Mutational series of an antibody Fv against a bacterial carrier domain-containing protein

The starting design is an antibody Fv that sits across a largely helical face of its target, a bacterial carrier domain-containing protein. All structures and binding outcomes here are computed; none was measured.

Target sequence: MTPDDFTRVIGEALTAVAPEIDPKSIEPGVSFRDQFDLDSMDFLNFVIALHKKLGIDIPEADYPRLYTLDNAVAYLASKAGAPRTADT

Starting design: VH: EVQLVESGGGLVQPGGSLRLSCAASGFLVSVYDMNWVRQAPGKGLEWVGEIKNFMGGSTTHYAESVKGRFTISRDDSKNSLYLQMNSLKTEDTAVYYCARLVPGKIESDNPEIRKSPWGQGTTVTVSS VL: DIVMTQTPLSLSVTPGQPASISCKSSQSLVDRRGRIRLNWVLQKPGQSPQRLIYEASNRASGVPDRFSGSGSGTDFTLKISRVEAEDVGVYYCMQLLSNTTFGQGTKLEIK

Co-folded model of the target and the binder:
């Protein structure tokens, strides 16, 4: 997946949680909470949506790396490029 | 399983200080907004304050009745929440709970993530 | 602060009869995405509070279907279709829109 592919999927996951969000309006370096007034539940549901769409396991310790678009793209790219353990 | 356990309650004189602890297991406290809630003897529940998660900048907010006297903090290495109580008054006498308050629906099949746990409480008595 | 007003403050109910608890907020609890930031919690005798209803009308896991919640905006209702002995305790509505606040509580007893 390319960085543009991750950007699209992140946008889809955000709008699944908060349909009022326009994915084209995301400021890449600003936290999602600051620009979209998301609470901790919304953020958790966003992470769950990313897991479902991408099949990537995201431990709670890594959640801070998903707070901005730029960081989320970099994080998900690093996880998608790593070999998955014996996942069928 | 998600759990919260409060400790540090006791008897203290008016004007004194006390520090309550809340140990969490089964989840990282830094990921969630965390709350202190108290209940005076024979009275209802009263929100004391919160600490926002990492994404919310870990900012704190307090009920007017405790503002300037109480401080909420979090120690991520111990996965623990704290309430520092200064200038205690007799009206601060209560059972103190820490809680992960969940305002709505979480879209997960994992039942532990969907829980809104409260601790069992720790008793603070402020008396001469 | 958002003021939460509960009525009645006390109920005494014959087993098998319905019960209804009202909760009013000083301002709308509907957030910008149309979600209702109103929960109900139950504190049984000698226990910590536990969530009963979330987003005004959704039962938390393990809550019997005799419990139902309704309402939107500023007016909310918790109903128990048939009160049982295990339902004894204090019921609180609580808002989670801005700096959580609780209603005064409604003590439910069996007569």
């Amino acid at each position: 997946m390319t960085p543009d592919d991750f950007t699209r999927v992140i946008g889809e996951a955000l709008t699944a949680v908060a349909p009022e969000i326009d994915p084209k309006s995301i400021e890449p370096g600003v936290s999602f909470r600051d620009q979209f007034d998301l609470d901790s539940m919304d953020f958790l549901n966003f992470v769950i949506a990313l897991h479902k769409k991408l099949g990537i396991d995201i431990p709670e310790a890594d959640y801070p790396r998903l707070y901005t678009l730029d960081n989320a793209v970099a994080y998900l790219a690093s996880k998608a490029g790593a070999p998955r353990t014996a996942d069928t | 399983e998600v759990q919260l356990v409060e400790s540090g309650g006791g008897l203290v004189q008016p004007g004194g200080s006390l520090r309550l602890s809340c140990a969490a297991s089964g989840f990282l406290v830094s990921v969630y907004d965390m709350n202190w809630v108290r209940q005076a003897p024979g009275k209802g529940l009263e929100w004391v304050g919160e600490i926002k998660n990492f994404m919310g900048g870990s900012t704190t907010h307090y009920a007017e009745s405790v503002k300037g006297r109480f401080t909420i903090s979090r120690d991520d290495s111990k996965n623990s929440l704290y309430l520092q109580m200064n200038s205690l008054k007799t009206e601060d006498t209560a059972v103190y709970y820490c809680a992960r308050l969940v305002p709505g629906k979480i879209e997960s099949d994992n039942p532990e993530i969907r829980k809104s746990p409260w601790g069992q409480g720790t008793t603070v008595t402020v008396s001469s | 602060d958002i003021v939460m007003t509960q009525t009645p403050l006390s109920l005494s109910v014959t087993p098998g009869q319905p019960a209804s608890i009202s909760c009013k907020s000083s301002q709308s609890l509907v957030d910008r995405r149309g979600r209702i930031r109103l929960n109900w919690v139950l504190q049984k005798p000698g226990q910590s509070p536990q969530r009963l209803i979330y987003e005004a009308s959704n039962r938390a896991s393990g809550v019997p279907d005799r419990f139902s919640g309704s309402g939107s905006g500023t007016d909310f209702t918790l109903k128990i279709s048939r009160v049982e002995a295990e339902d004894v305790g204090v019921y609180y509505c609580m808002q989670l829109l801005s700096n959580t606040t609780f209603g005064q509580g409604t003590k439910l007893e069996i007569k």

Numbering is sequential along each chain. Heavy CDR-H1 lies against target E60 and Y63, CDR-H2 against target R33, F43 and Y67, and CDR-H3 against target M41 and I48. Light R33, R35 and R37 form salt bridges with an acidic patch comprising target E20, D39 and D42. Each trial mutates the template, the best design so far, which is replaced only by a variant predicted to bind better.

Trial 1 makes heavy V31K, at a valine resting against target E60 and Y63. The predicted effect on binding is strongly unfavorable. The lysine retains E60 but loses Y63, the pose shifts, and heavy L28 parts from target E60 and A61. The site probably cannot accommodate a long, charged side chain, despite the nearby acid.

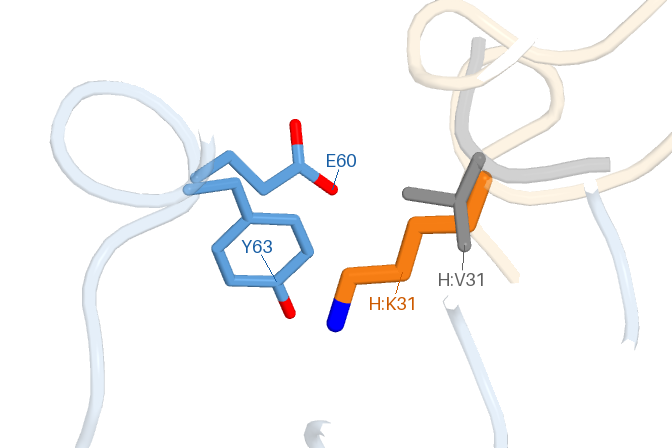
Heavy V31K near target E60 and Y63, with the old binder overlaid on the new pose, the old side chain gray, the new one orange and target residues blue. Here and below, any dashes link polar atoms that lie close in one sampled model; only those that persist from model to model count as bonds in the text.

Trial 2 makes heavy F27Y, where the phenylalanine only grazes target E60. The variant is predicted to be neither stronger nor weaker than the template. The tyrosine is equally peripheral, so its hydroxyl appears to add nothing.

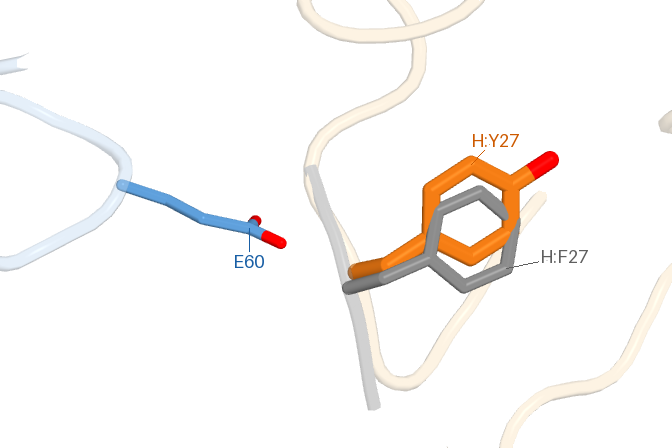
Heavy F27Y beside target E60.

Trial 3 makes heavy G104F, at a glycine in marginal contact with target M41. The mutation is predicted to preserve affinity. The new ring lies against M41, but heavy F54 loses target P64, and the two changes may offset each other.

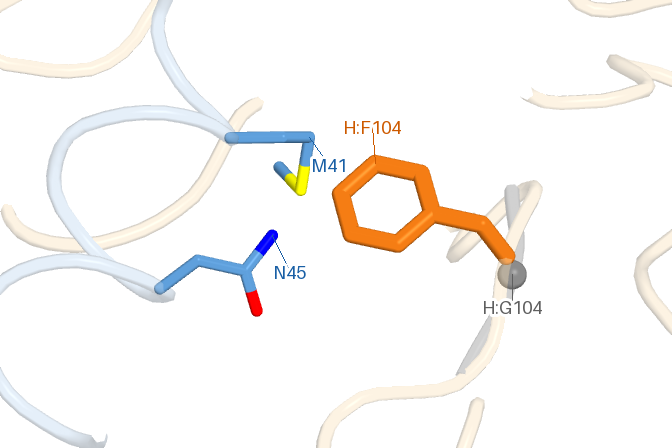
Heavy G104F near target M41 and N45, with the old binder overlaid on the new pose.

Trial 4 makes heavy M55F, at a methionine lying against target R33, F43 and Y67. The modelled hold on the target is tighter, and the variant becomes the template. The phenylalanine keeps those partners, adds target F32 and L38, and forms a backbone hydrogen bond to target R33. A broad, rigid ring probably fills this largely hydrophobic site more completely than a flexible chain.

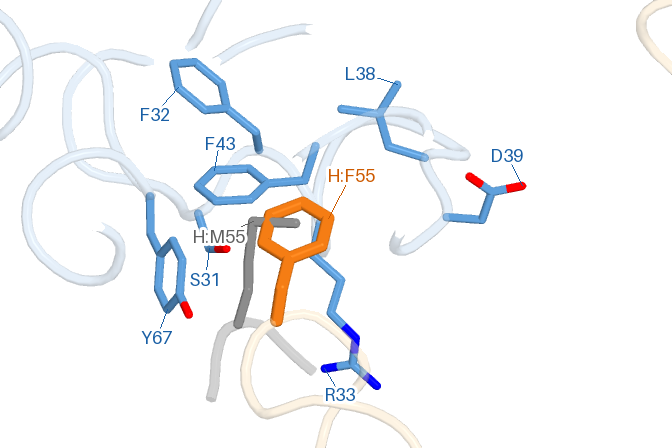
Heavy M55F among target F32, R33, L38, F43 and Y67.

Trial 5 makes heavy V31K on the new template, where the valine still meets target E60 and Y63. In the computed complex, the variant binds far less favorably. The lysine leaves both for target L44, and heavy L28 again loses its contacts. A new salt bridge from heavy D109 to target K52 apparently cannot compensate for the disturbed CDR-H1.

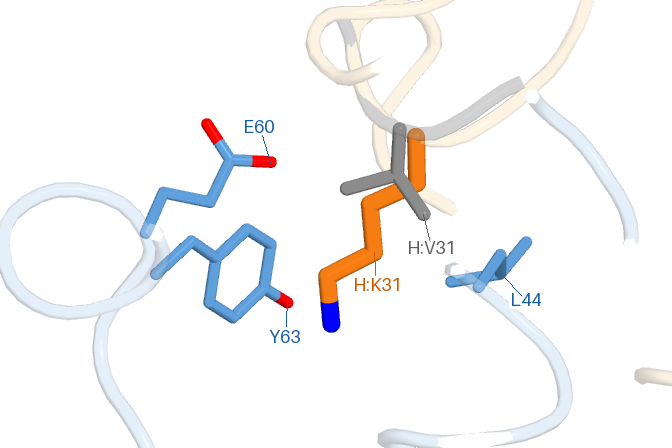
Heavy V31K near target L44, E60 and Y63, with the old binder overlaid on the new pose.

Trial 6 makes heavy D33Q, at an aspartate hydrogen-bonded to target S40. The computed effect on binding is unfavorable. The glutamine scarcely reaches S40, and heavy G56 loses its backbone hydrogen bond to target R33. Losing these bonds plausibly accounts for the decline.

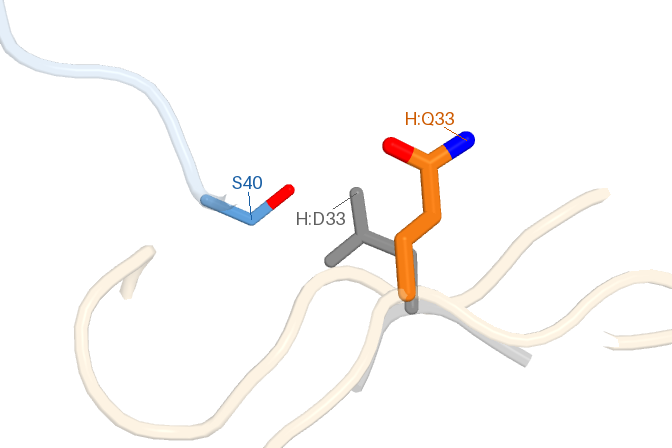
Heavy D33Q beside target S40.

Trial 7 makes heavy G56L, at the glycine whose backbone bonds to target R33. The variant is predicted to be the stronger binder and becomes the template. The leucine keeps that bond and settles against target D39 and S40, although heavy F55 loses its own bond to target R33. The benefit likely comes from covering surface that glycine cannot reach.

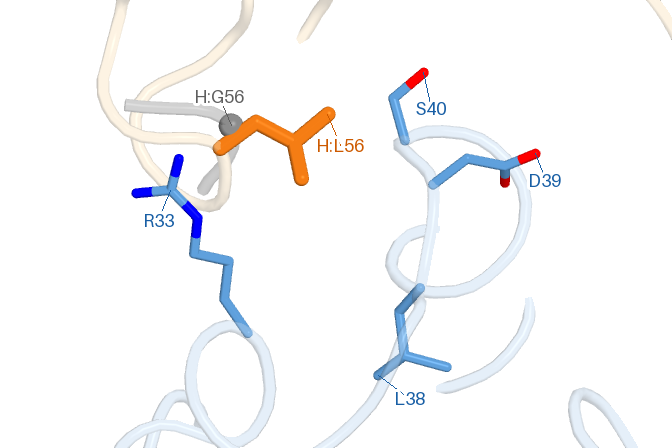
Heavy G56L with target R33, L38, D39 and S40.

Trial 8 makes heavy F55V/I106T. The phenylalanine contacts target F32, R33, L38, F43 and Y67, and the isoleucine target M41 and L44. The pair is predicted to reduce affinity sharply. The valine retains only Y67, the threonine has no consistent partner, and CDR-H3 loses its backbone bonds to target N45. Reduced hydrophobic burial is the likely cause, but the cost cannot be apportioned between the mutations.

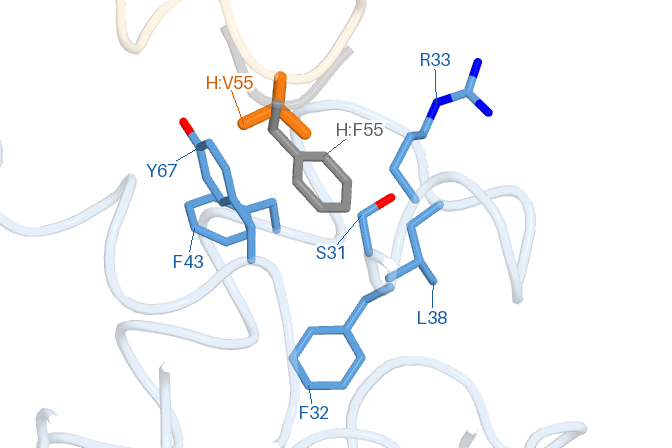
Heavy F55V among target F32, R33, L38, F43 and Y67.

Trial 9 makes light R33K. The arginine touches target A18, forms salt bridges with target E20 and D42, and bonds to the backbone of target D37. The predicted hold stays as it was. The lysine keeps these polar interactions while trading contact with A18 for D37, suggesting that either positive side chain serves.

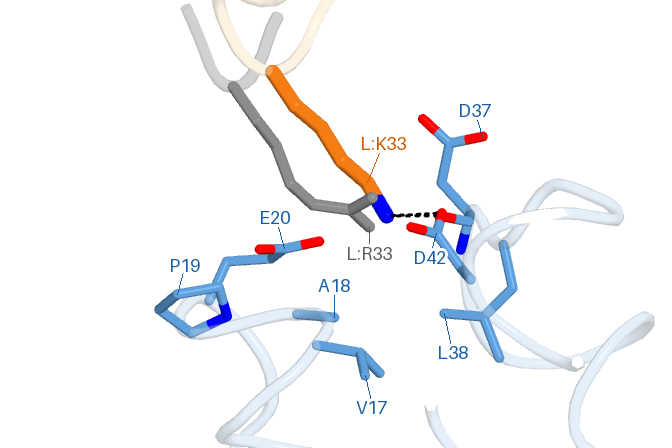
Light R33K with target A18, E20, D37 and D42.

Trial 10 makes heavy D33Q/V102F, where the aspartate bonds to target S40 and the valine touches target M41. In the modelled complex, the variant binds about as favorably as the template. Here the glutamine keeps the S40 bond, and the phenylalanine spans target M41 and L44. Either could explain the contrast with trial 6, as could the template's added heavy L56.

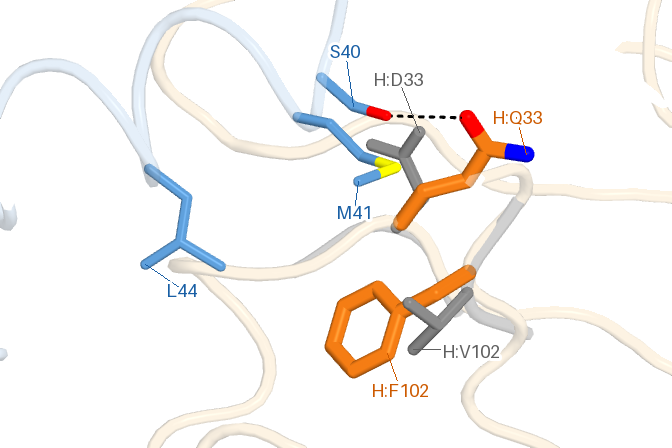
Heavy D33Q/V102F with target S40, M41 and L44.

Trial 11 makes light R32S, at an arginine salt-bridged to target E20 and D37. The predicted effect on binding is essentially null. The serine gives up both bridges and merely brushes D37. The neighboring light-chain arginines may suffice for this acidic patch.

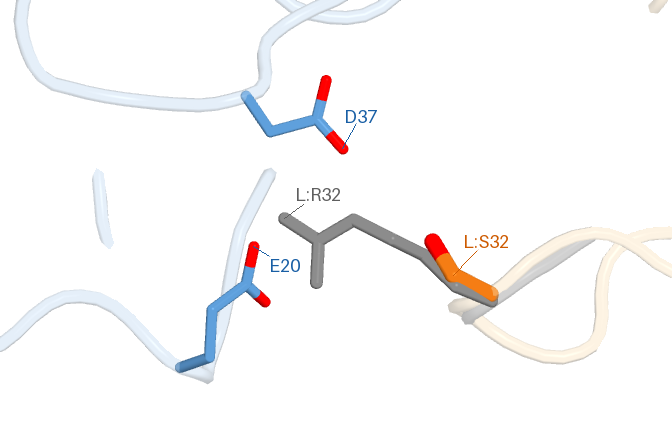
Light R32S near target E20 and D37.

Trial 12 makes heavy N53S/F54E, where the asparagine hardly meets target S40 and the phenylalanine leans on target Y67. The variant is computed to be the stronger binder and becomes the template. The serine hydrogen-bonds to S40, and the glutamate to Y67 while still lying against it. A close approach of like charges, light D31 and target D39, also disappears. Better polar pairing probably contributes, though neither mutation can be credited alone.

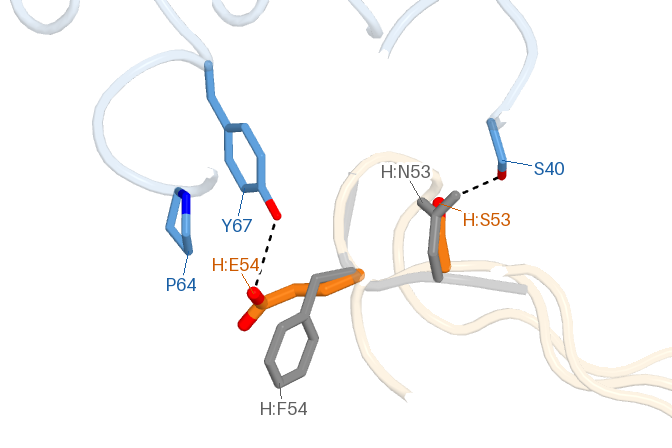
Heavy N53S/F54E with target S40, P64 and Y67.

Trial 13 makes heavy K105E, at a lysine whose backbone bonds to target N45. The charge reversal is predicted to preserve affinity. The glutamate makes the same bond, which presumably depends little on the side chain.

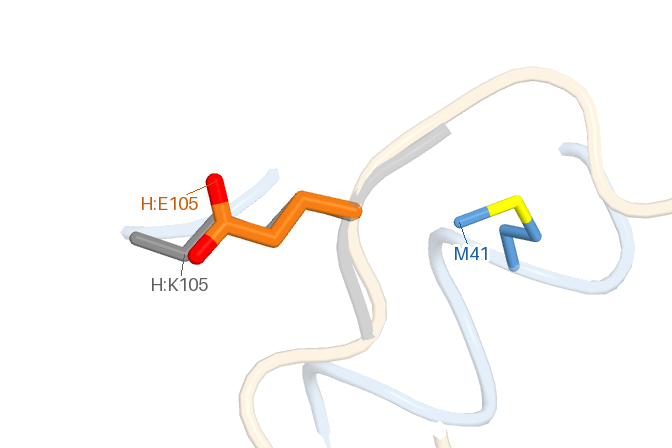
Heavy K105E near target M41.

Trial 14 makes heavy E54D, at the glutamate that touches and hydrogen-bonds to target Y67. The expected hold on the target is about unchanged. The aspartate keeps both interactions, so the shorter acid seems to reach well enough.

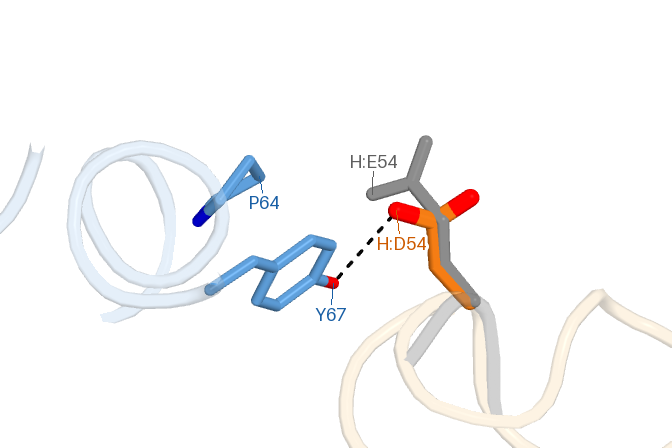
Heavy E54D with target P64 and Y67.

Trial 15 makes heavy Y32R, at a tyrosine that contacts target L44 and E60 and hydrogen-bonds to the latter. In the computed complex, the variant binds about as favorably as the template. The arginine retains only L44, while heavy I106 regains contact with target M41, possibly balancing the loss.

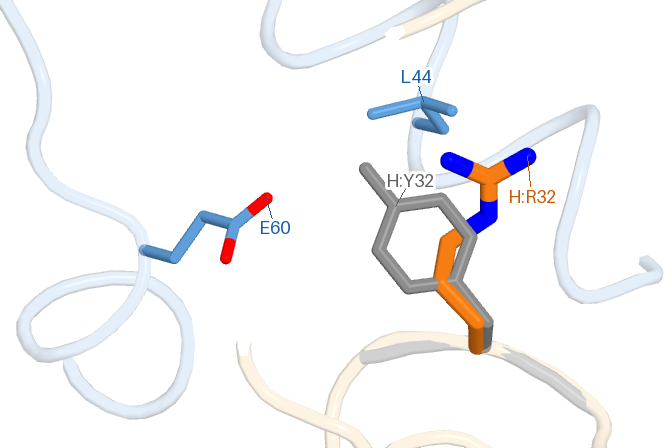
Heavy Y32R with target L44 and E60.

The best design overall is the trial 12 variant, which carries heavy N53S/F54E/M55F/G56L. It is predicted to bind far better than the starting design, and its interface is modelled with confidence.

Final design: VH: EVQLVESGGGLVQPGGSLRLSCAASGFLVSVYDMNWVRQAPGKGLEWVGEIKSEFLGSTTHYAESVKGRFTISRDDSKNSLYLQMNSLKTEDTAVYYCARLVPGKIESDNPEIRKSPWGQGTTVTVSS VL: DIVMTQTPLSLSVTPGQPASISCKSSQSLVDRRGRIRLNWVLQKPGQSPQRLIYEASNRASGVPDRFSGSGSGTDFTLKISRVEAEDVGVYYCMQLLSNTTFGQGTKLEIK

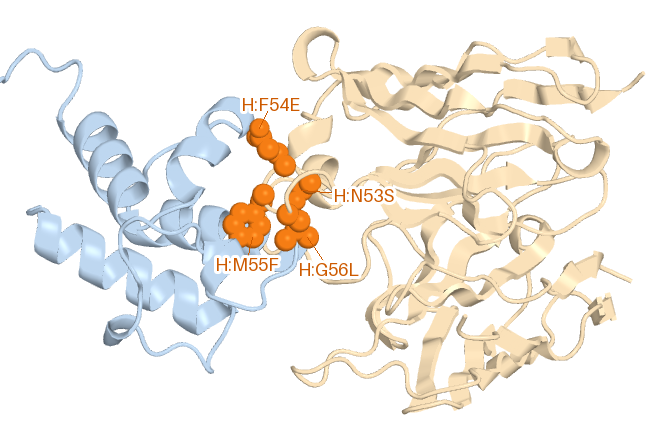
The final complex, with the target pale blue, the binder pale orange and the side chains of heavy N53S/F54E/M55F/G56L as orange spheres.

Against this target, the predictions favor a CDR-H2 with an aromatic ring at heavy 55, set among target F32, L38, F43 and Y67, and a leucine at heavy 56 against target D39. Around these they favor hydrogen-bonding side chains: heavy D33 and S53 for target S40, and either acid at heavy 54 for target Y67. A compact hydrophobic residue at heavy 31 appears to keep CDR-H1 seated on target E60 and Y63. CDR-H3 supplies nonpolar contacts to target M41 and L44 and backbone bonds to target N45, while positive side chains at light 33, 35 and 37 face the acidic patch, although the last two are untested.

Heavy 27, 32, 104 and 105 and light 32 tolerate the substitutions tried. The predictions argue against lysine at heavy 31, against losing the bond from heavy 33 to target S40, and against shrinking heavy 55 and 106 together.